# Reading a Nanobody Interface on a DUF306 Domain-Containing Protein

The target is a DUF306 domain-containing protein from *Cereibacter changlensis*, and the binder is a nanobody.

Target sequence: MTGMPYPKSVSVIRGEERLTGCGGDPLSLLQGDWQVTRLEGMPSSGLTLEVAGDRLAGRSACNRYTTALTLTGETLTVAAPAATRMACPAAAMQTEAAFSALLGRVSGFDLGSDGALLLLGEGKELLRATR

Starting nanobody: QVQLVESGGGVVQTGDSLMLSCTVSGHISSDAIMGWFRQTPRKQREFVAAIYWDDDFPIYGNSVKGRFTVSRDNAKNMVYLRMNSLKPEDTAVYFCAVNQGYRFAAFYRGEPVYWGQGTQVTVSS

Co-folded model of the target and the binder:
């Protein structure tokens, strides 16, 4: 079975022998309220990923955002978000912009052995979150 | 400590509009998420809409997006659901719900701390 979207061999697997091949949410491993702890290897705060069904919402520093997740075969895609547009301190605006741009680069995900969520793109970890 | 009372339910025709209100008694923290669920006798409770209390940010269930609007009035401790273009499938008991200090995924799973008693909405074909 080579339908996995990541260099690691595990993430979301849907076998046809499960009769409910639509069986359950293909995004089930992503569900929950995550806190982003690293953004491109740097510690971060003020960023959340609140995943319910195929919907992603949360806080991008000082603004809120919502968007959709799509998992097609091996590829995770994050749609362009709708967000509030409050003016914020410059550091928070920079964090928000970096986070928003990062979401557009996501192409997959993985779970660490400690249960951390890793969003992947361009052959590397783009962010890391815990719940 | 927190009590929720829904009102505004009733019997309407397909295509009509209706507004539900939820009065919240007690203290609501700024980190609350509030919203609406609905239930028919034969189905699991369905998420309808939520709103973050501190910034008015709404989130909608797929079956009501574009037809329903959730809003709030912090001064009156109220949350509203305006339902447009009603369909027979919208017939249900509608419940107001609140989590304090919770995140959207927990609210979506139906794990709010406080629930109202429900108000019936019936949409005739």
């Amino acid at each position: 079975m080579t339908g996995m979207p990541y260099p690691k061999s595990v993430s979301v697997i849907r076998g046809e022998e499960r009769l409910t091949g639509c069986g359950g949410d293909p995004l089930s491993l992503l569900q929950g309220d995550w806190q982003v702890t690293r953004l491109e290897g740097m510690p971060s705060s003020g960023l959340t990923l609140e995943v319910a069904g195929d919907r992603l919402a949360g806080r991008s520093a000082c603004n809120r955002y919502t968007t959709a997740l799509t998992l097609t075969g091996e590829t995770l895609t994050v749609a362009a978000p709708a967000a509030t547009r409050m003016a914020c301190p410059a550091a928070a605006m920079q964090t928000e912009a970096a986070f928003s741009a990062l979401l557009g680069r996501v192409s997959g995900f993985d779970l660490g052995s400690d249960g951390a969520l890793l969003l992947l793109g361009e052959g590397k970890e783009l962010l890391r979150a815990t719940r | 400590q927190v009590q929720l009372v829904e009102s505004g339910g009733g019997v309407v025709q397909t295509g009509d509009s209706l507004m539900l209100s939820c009065t919240v008694s007690g203290h609501i923290s700024s980190d609350a998420i509030m919203g609406w669920f609905r239930q028919t006798p034969r189905k699991q409770r369905e998420f309808v809409a939520a709103i973050y209390w501190d910034d008015d940010f709404p989130i909608y269930g797929n079956s009501v997006k574009g037809r329903f609007t959730v809003s709030r009035d912090n001064a009156k401790n109220m949350v509203y659901l305006r339902m447009n273009s009603l369909k027979p499938e919208d017939t249900a008991v509608y419940f107001c719900a609140v989590n304090q200090g919770y995140r959207f995924a927990a609210f979506y799973r139906g794990e709010p701390v406080y629930w109202g008693q429900g108000t019936q909405v019936t949409v005739s074909s």

Nothing here was measured in a laboratory: the structures are computed, and each verdict rests on how a structure prediction model scores the interface. Numbering runs sequentially along each chain.

1. What happens if, on the binder, D55 in CDR2 and R103 in CDR3 take the mutations D55→G and R103→K? The candidate scores below the incumbent, which stays. D55 forms salt bridges with target R59 and R64 and packs against R64, whereas G55 makes no steady contact. R103 packs on target D33, while K103 only grazes D33 and E50. Losing a negative charge that faces two arginines probably hurts, though the pair cannot be separated.

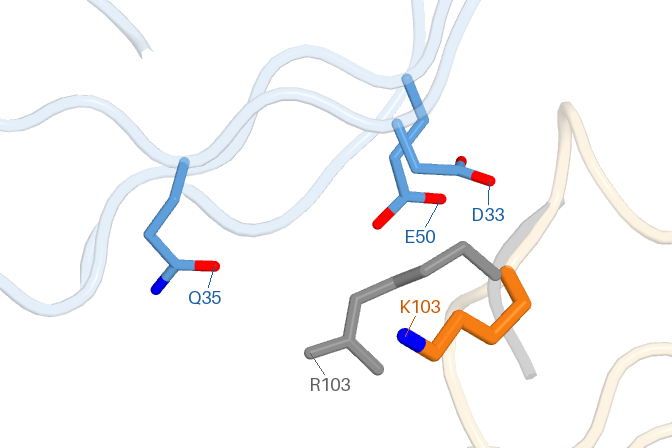
Binder R103→K, with the old side chain in gray, the new one in orange and target D33, Q35 and E50 in blue. Dashes in these pictures mark polar contacts in a single prediction; the text follows the consensus of the predictions, so the two can differ.

2. Suppose two CDR3 residues change together, R103→F and A105→S. Does the interface improve? No, it scores below the incumbent, so neither mutation is kept. F103 makes only marginal contact with target D33 and E50. S105 still hydrogen-bonds D33 but gives up A105's packing on G32. Nearby, Y52 loses its hydrogen bond to E50 and F104 its packing there. These losses may matter, but the contacts do not settle the cause.

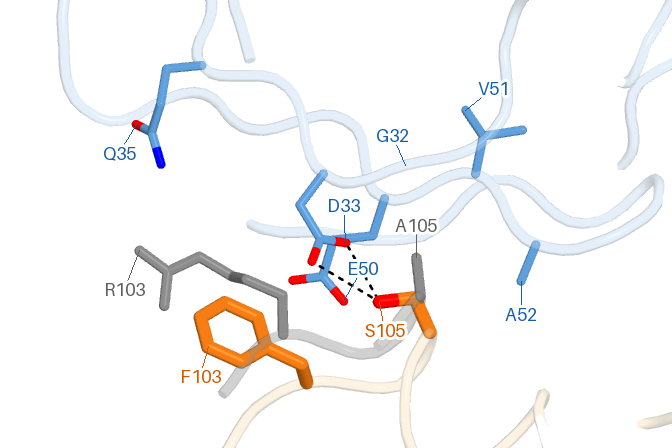
Binder R103→F and A105→S beside target residues including G32, D33 and E50.

3. Further along CDR3, how do A106→V and Y108→H fare? This candidate also scores below the incumbent, which is unchanged. Yet V106 keeps the backbone hydrogen bond to target D33, and H108 still packs on target A52, just as Y108 does. The listed contacts therefore offer no explanation for the drop.

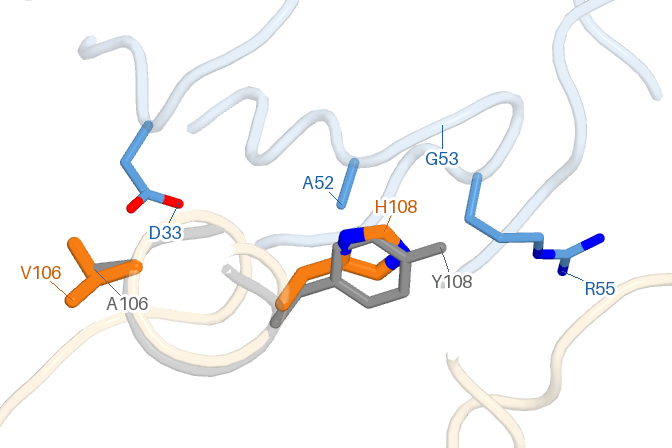
Binder A106→V and Y108→H near target D33, A52, G53 and R55.

4. Can W53→R in CDR2 work alongside A105→S in CDR3? The pair scores below the incumbent and is set aside. W53 has no steady target contact to lose, while A105 packs on target G32 and uses its backbone to hydrogen-bond D33. The model does not place the new complex confidently, so what R53 and S105 do is unreadable, and the reason stays open.

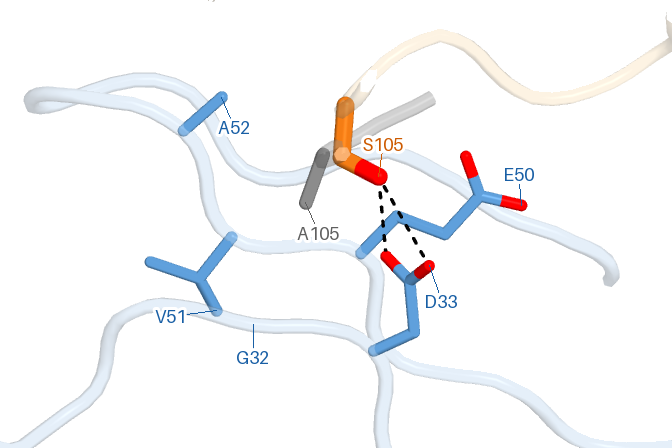
Binder A105→S with target G32, D33, E50, V51 and A52.

5. What if two aromatic residues become aliphatic, Y52→I in CDR2 and F104→L in CDR3? The result scores far below the incumbent, and the incumbent stands. Y52 hydrogen-bonds target E50 and packs on R64. F104 packs on E50, A52 and R55, and its backbone hydrogen-bonds D33 and E50. No trustworthy placement emerges for the variant. One plausible cost is that both replacements lack an aromatic ring.

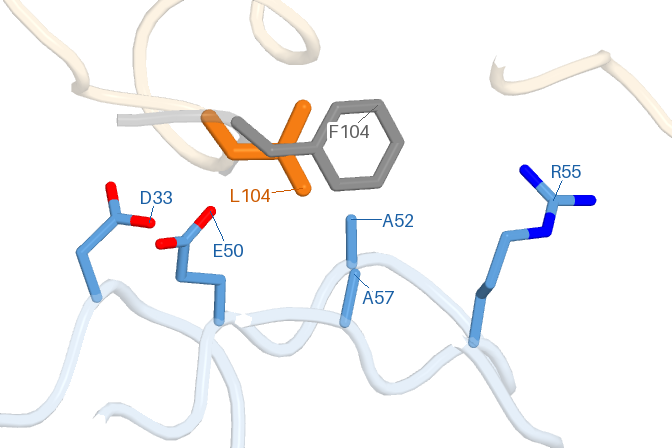
Binder F104→L, the variant laid onto the earlier design's pose, with target D33, E50, A52, R55 and A57.

6. Would a polar side chain serve at both sites in Y52→Q and A105→N? The candidate scores far below the incumbent, which carries on. Before the change, Y52 bonds to target E50 and packs on R64, and A105 sits against G32 with a backbone bond to D33. The new arrangement is too uncertain to read. Glutamine is polar but has no ring to lay against R64, which may be part of the problem.

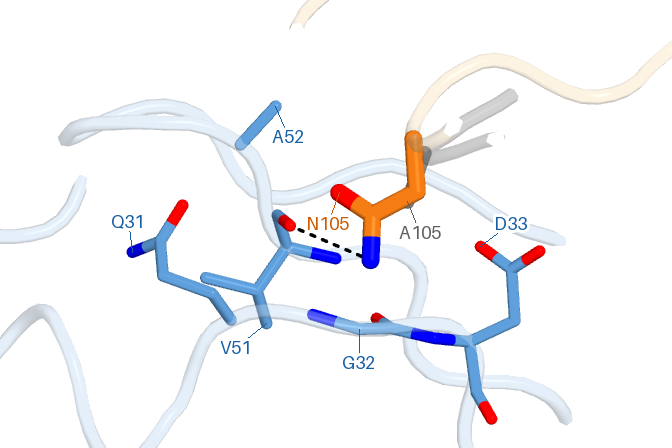
Binder A105→N among target Q31, G32, D33, V51 and A52.

7. How does the interface respond to I59→K in CDR2 with R103→Y in CDR3? It scores far below the incumbent, so both positions keep their residues. I59 packs on target R55 and R103 on D33; the model offers no reliable replacement contacts. Putting a positively charged lysine where isoleucine meets an arginine likely invites repulsion, although Y103 may share the blame.

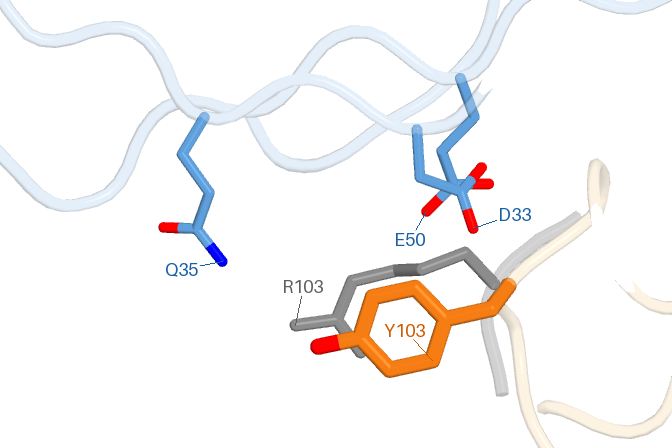
Binder R103→Y facing target D33, Q35 and E50.

8. Could asparagine replace two CDR3 neighbors, R103→N and F104→N? Far from it: the pair scores far below the incumbent, which remains. R103 packs on target D33, while F104 covers E50, A52 and R55 and makes backbone hydrogen bonds to D33 and E50. The variant's pose is not dependable. A small polar side chain is probably a poor stand-in for F104's large hydrophobic ring.

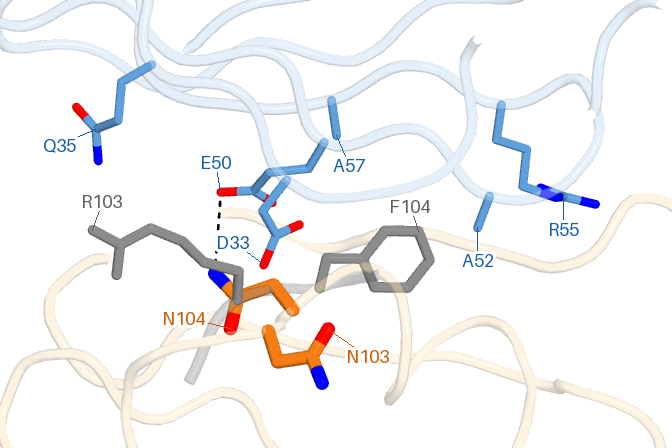
Binder R103→N and F104→N beside target residues including D33, E50 and A52.

9. What does Y102→P do when joined by A105→S, both in CDR3? The candidate scores far above the incumbent and replaces it, carrying both mutations forward. Residue 102 has no steady target contact before or after. S105 hydrogen-bonds target D33 but loses A105's packing on G32. R103 now forms a salt bridge with D33, F57 reaches A82 and I59 reaches T66, while Y52 loses its bond to E50 and F104 its packing there. The opposite charges of R103 and D33 may help, but the balance is mixed. S105 also appears in two lower-scoring candidates, so it does not guarantee a gain.

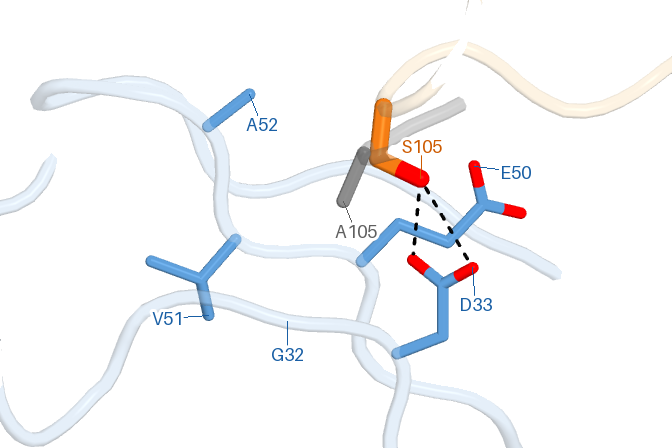
Binder A105→S with target G32, D33, E50, V51 and A52 in view.

10. Should CDR3 then take N99→K and R103→G, giving up the arginine side chain? This scores above the incumbent, and both mutations are carried forward. The salt bridge from R103 to target D33 disappears, leaving G103 with only a slight touch of D33 and E50; K99, like N99, has no steady contact. Elsewhere, Y52 again hydrogen-bonds E50, D55 pairs with R59 and I59 packs on R55, though F57 loses A82, I59 loses T66 and Y60 its backbone bond to R55. Perhaps the recovered contacts outweigh the lost charge pair.

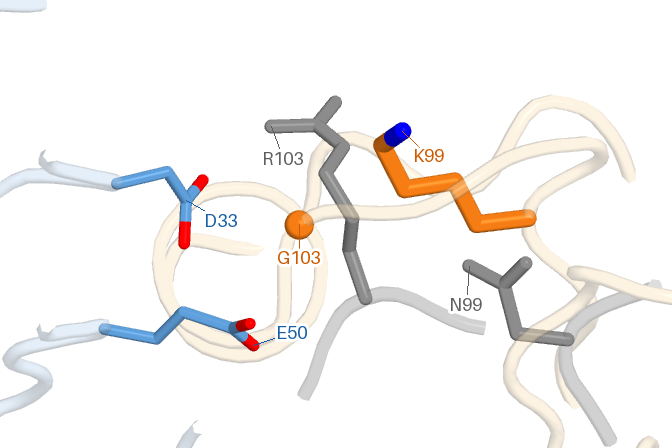
Binder N99→K and R103→G near target D33 and E50.

11. In CDR2, what follows from F57→L and I59→W? The candidate scores far below the incumbent, which holds its place, even though the contacts look full. L57 keeps F57's packing on target R64, Y65, T66, A83 and T84 and adds A82; W59 packs on A52, R55 and A57, where I59 touches R55. Meanwhile D55 loses its salt bridge with R59, and N62 its hydrogen bond to target D54. The larger tryptophan may disturb these neighbors.

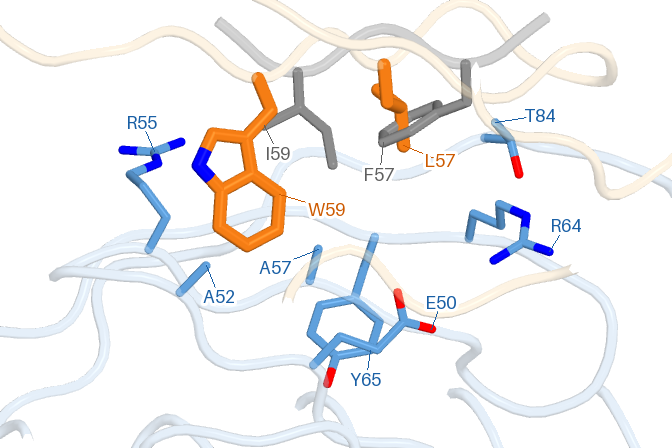
Binder F57→L and I59→W with target residues including R55, A57, R64 and Y65.

12. Is a small hydroxyl side chain enough at position 52, in Y52→T with R109→N? The pair scores below the incumbent, and neither mutation is adopted. T52 still packs on target R64 but no longer hydrogen-bonds E50 as Y52 does. R109 and N109 both lack steady target contact. Threonine's smaller size is a likely reason for the lost reach to E50.

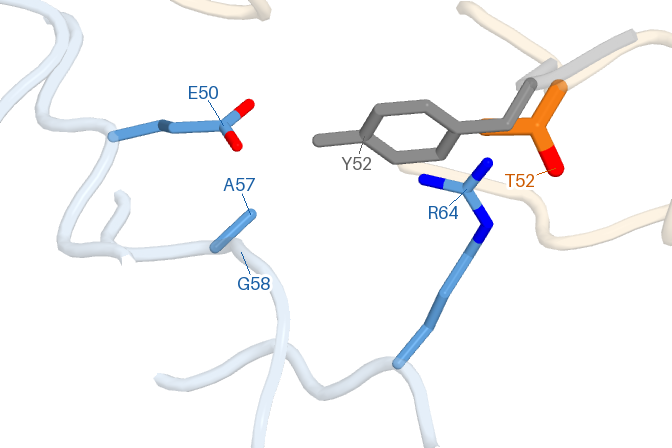
Binder Y52→T beside target E50, A57, G58 and R64.

13. What if R109→N comes instead with Y108→V, also in CDR3? Now the candidate scores above the incumbent and takes over, with both mutations retained. Y108 packs on target A52 and G53; V108 keeps only A52, while F104 gains packing on A57. Position 109 again makes no steady contact. A compact hydrophobic side chain plausibly suits A52, although N109's share is unknown.

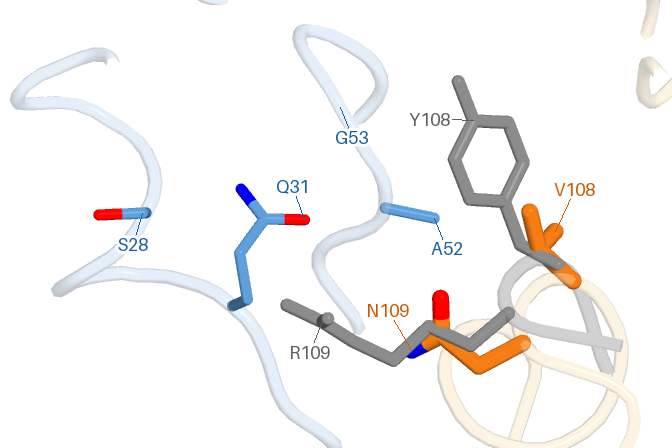
Binder Y108→V and R109→N with target S28, Q31, A52 and G53.

14. Can CDR3 tolerate F104→T together with S105→P? It scores far below the incumbent, so F104 and S105 remain. F104 packs on target E50, A52, R55 and A57, with backbone bonds to D33 and E50. S105's side chain hydrogen-bonds the backbone of G32 and V51, it packs on G32, and its own backbone bonds to D33. The variant has no firm placement. Threonine, small and polar, likely cannot replace the phenylalanine's hydrophobic cover.

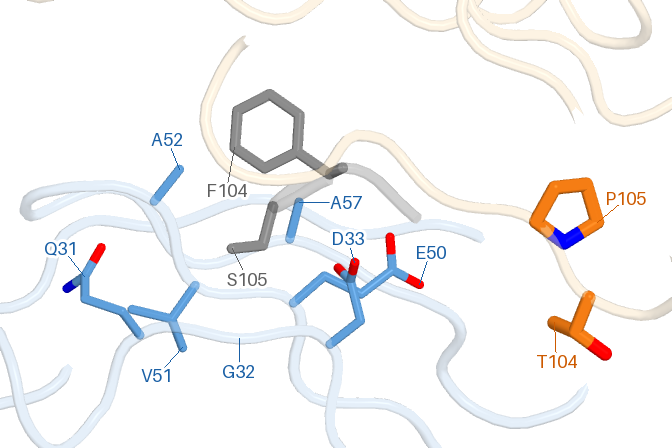
Binder F104→T and S105→P, laid onto the earlier design's pose, with target residues including G32, D33 and V51.

15. How much depends on the two phenylalanines, tested by F57→D in CDR2 and F104→V in CDR3? The double change scores far below the incumbent, which is retained. F57 packs on target R64, Y65, T66, A83 and T84, and F104 on E50, A52, R55 and A57. Where the replacements settle is unclear. Both mutations remove an aromatic ring, a reasonable but unproven cause.

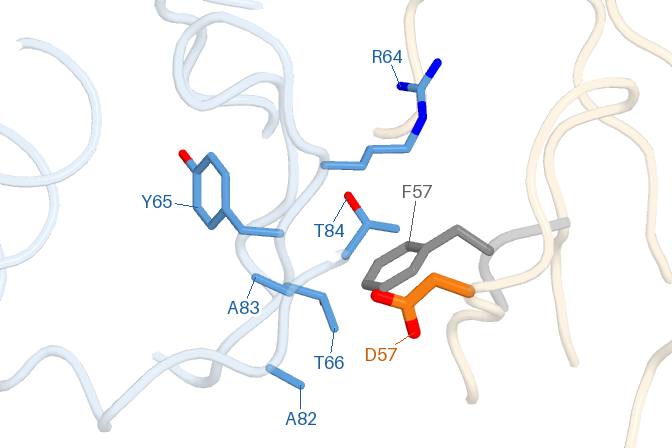
Binder F57→D, laid onto the earlier design's pose, near target residues including R64, Y65 and T66.

16. If the ring at 57 is kept, do F57→Y and S105→Q succeed? They score far below the incumbent, leaving it in place. F57 spans target R64 through T66 plus A83 and T84, and S105 fits against G32 while bonding to G32, V51 and D33. The model gives no clear new pose. Glutamine's extra bulk beside G32 may be unwelcome, but Y57 could contribute too.

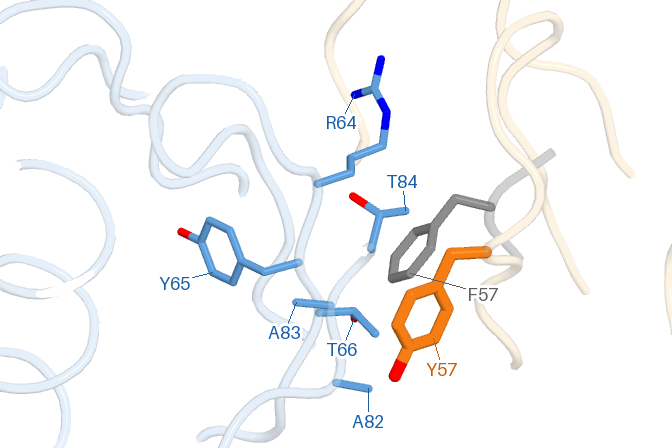
Binder F57→Y, laid onto the earlier design's pose, with target residues including R64, Y65 and A83.

17. Does CDR2 still need its acid at 54 when D54→Q is paired with I59→Y? Apparently the pair does harm: it scores far below the incumbent, which survives. Binder D54 forms salt bridges with target R59 and R64, but Q54 has no steady contact. I59 packs on R55, whereas Y59 packs on T66, and N62 loses its hydrogen bond to target D54. Neutral glutamine cannot supply the charge that the arginines meet, a probable part of the loss.

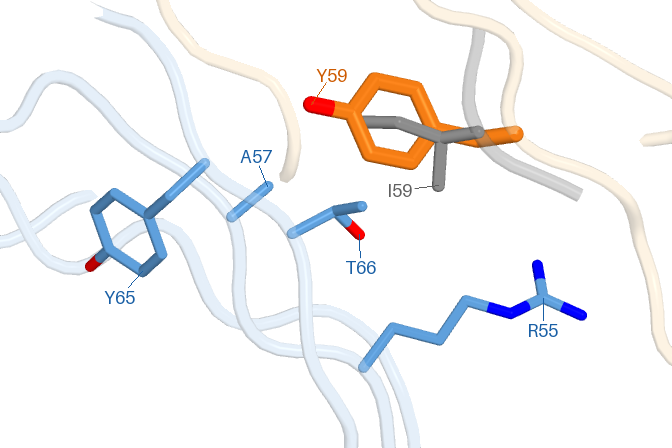
Binder I59→Y with target R55, A57, Y65 and T66.

18. Finally, what if the charge at 55 is reversed by D55→R while G103→L adds bulk in CDR3? The candidate scores far below the incumbent and is not adopted. D55 packs on target R64 and forms a salt bridge with it; G103 barely meets D33 and E50. No new contacts can be read with confidence. Arginine facing arginine probably repels, though L103 may also contribute.

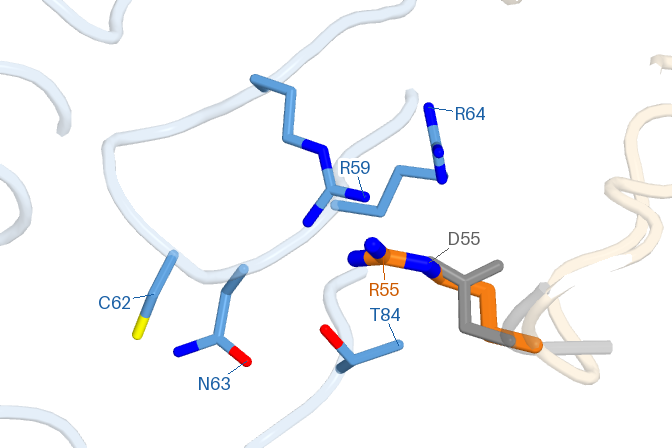
Binder D55→R, laid onto the earlier design's pose, with target residues including R59, R64 and T84.

The overall best design combines Y102→P, A105→S, N99→K, R103→G, Y108→V and R109→N, and scores far above the start.

Final nanobody: QVQLVESGGGVVQTGDSLMLSCTVSGHISSDAIMGWFRQTPRKQREFVAAIYWDDDFPIYGNSVKGRFTVSRDNAKNMVYLRMNSLKPEDTAVYFCAVKQGPGFSAFVNGEPVYWGQGTQVTVSS

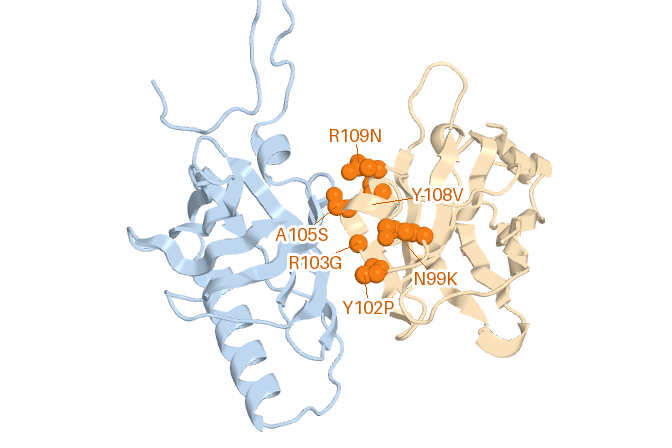
The whole final complex, with the target in pale blue, the binder in pale orange and side chains that differ from the start as orange spheres.

What does this target want from a binder? The predictions favor acids at 54 and 55 facing target R59 and R64, a tyrosine at 52 that reaches E50 and R64, and phenylalanine at 57 and 104 for broad packing. Isoleucine at 59 is favored over the lysine, tryptophan and tyrosine tried there. At 105, small serine fits beside G32 and bonds to its surroundings, while asparagine, glutamine and proline appear only in candidates that score far lower. Valine at 108 suits A52, and glycine at 103 does better than the bulkier side chains tried, even without a charge pair to D33.

The predictions advise against removing or reversing the acids, adding positive charge near the target's arginines, or trading the phenylalanines for small or polar residues. Because mutations always came in pairs, these remain leanings about positions, not proven effects of single residues. The gains involving 99, 102 and 109 are harder still to assign, since those residues make no steady target contact.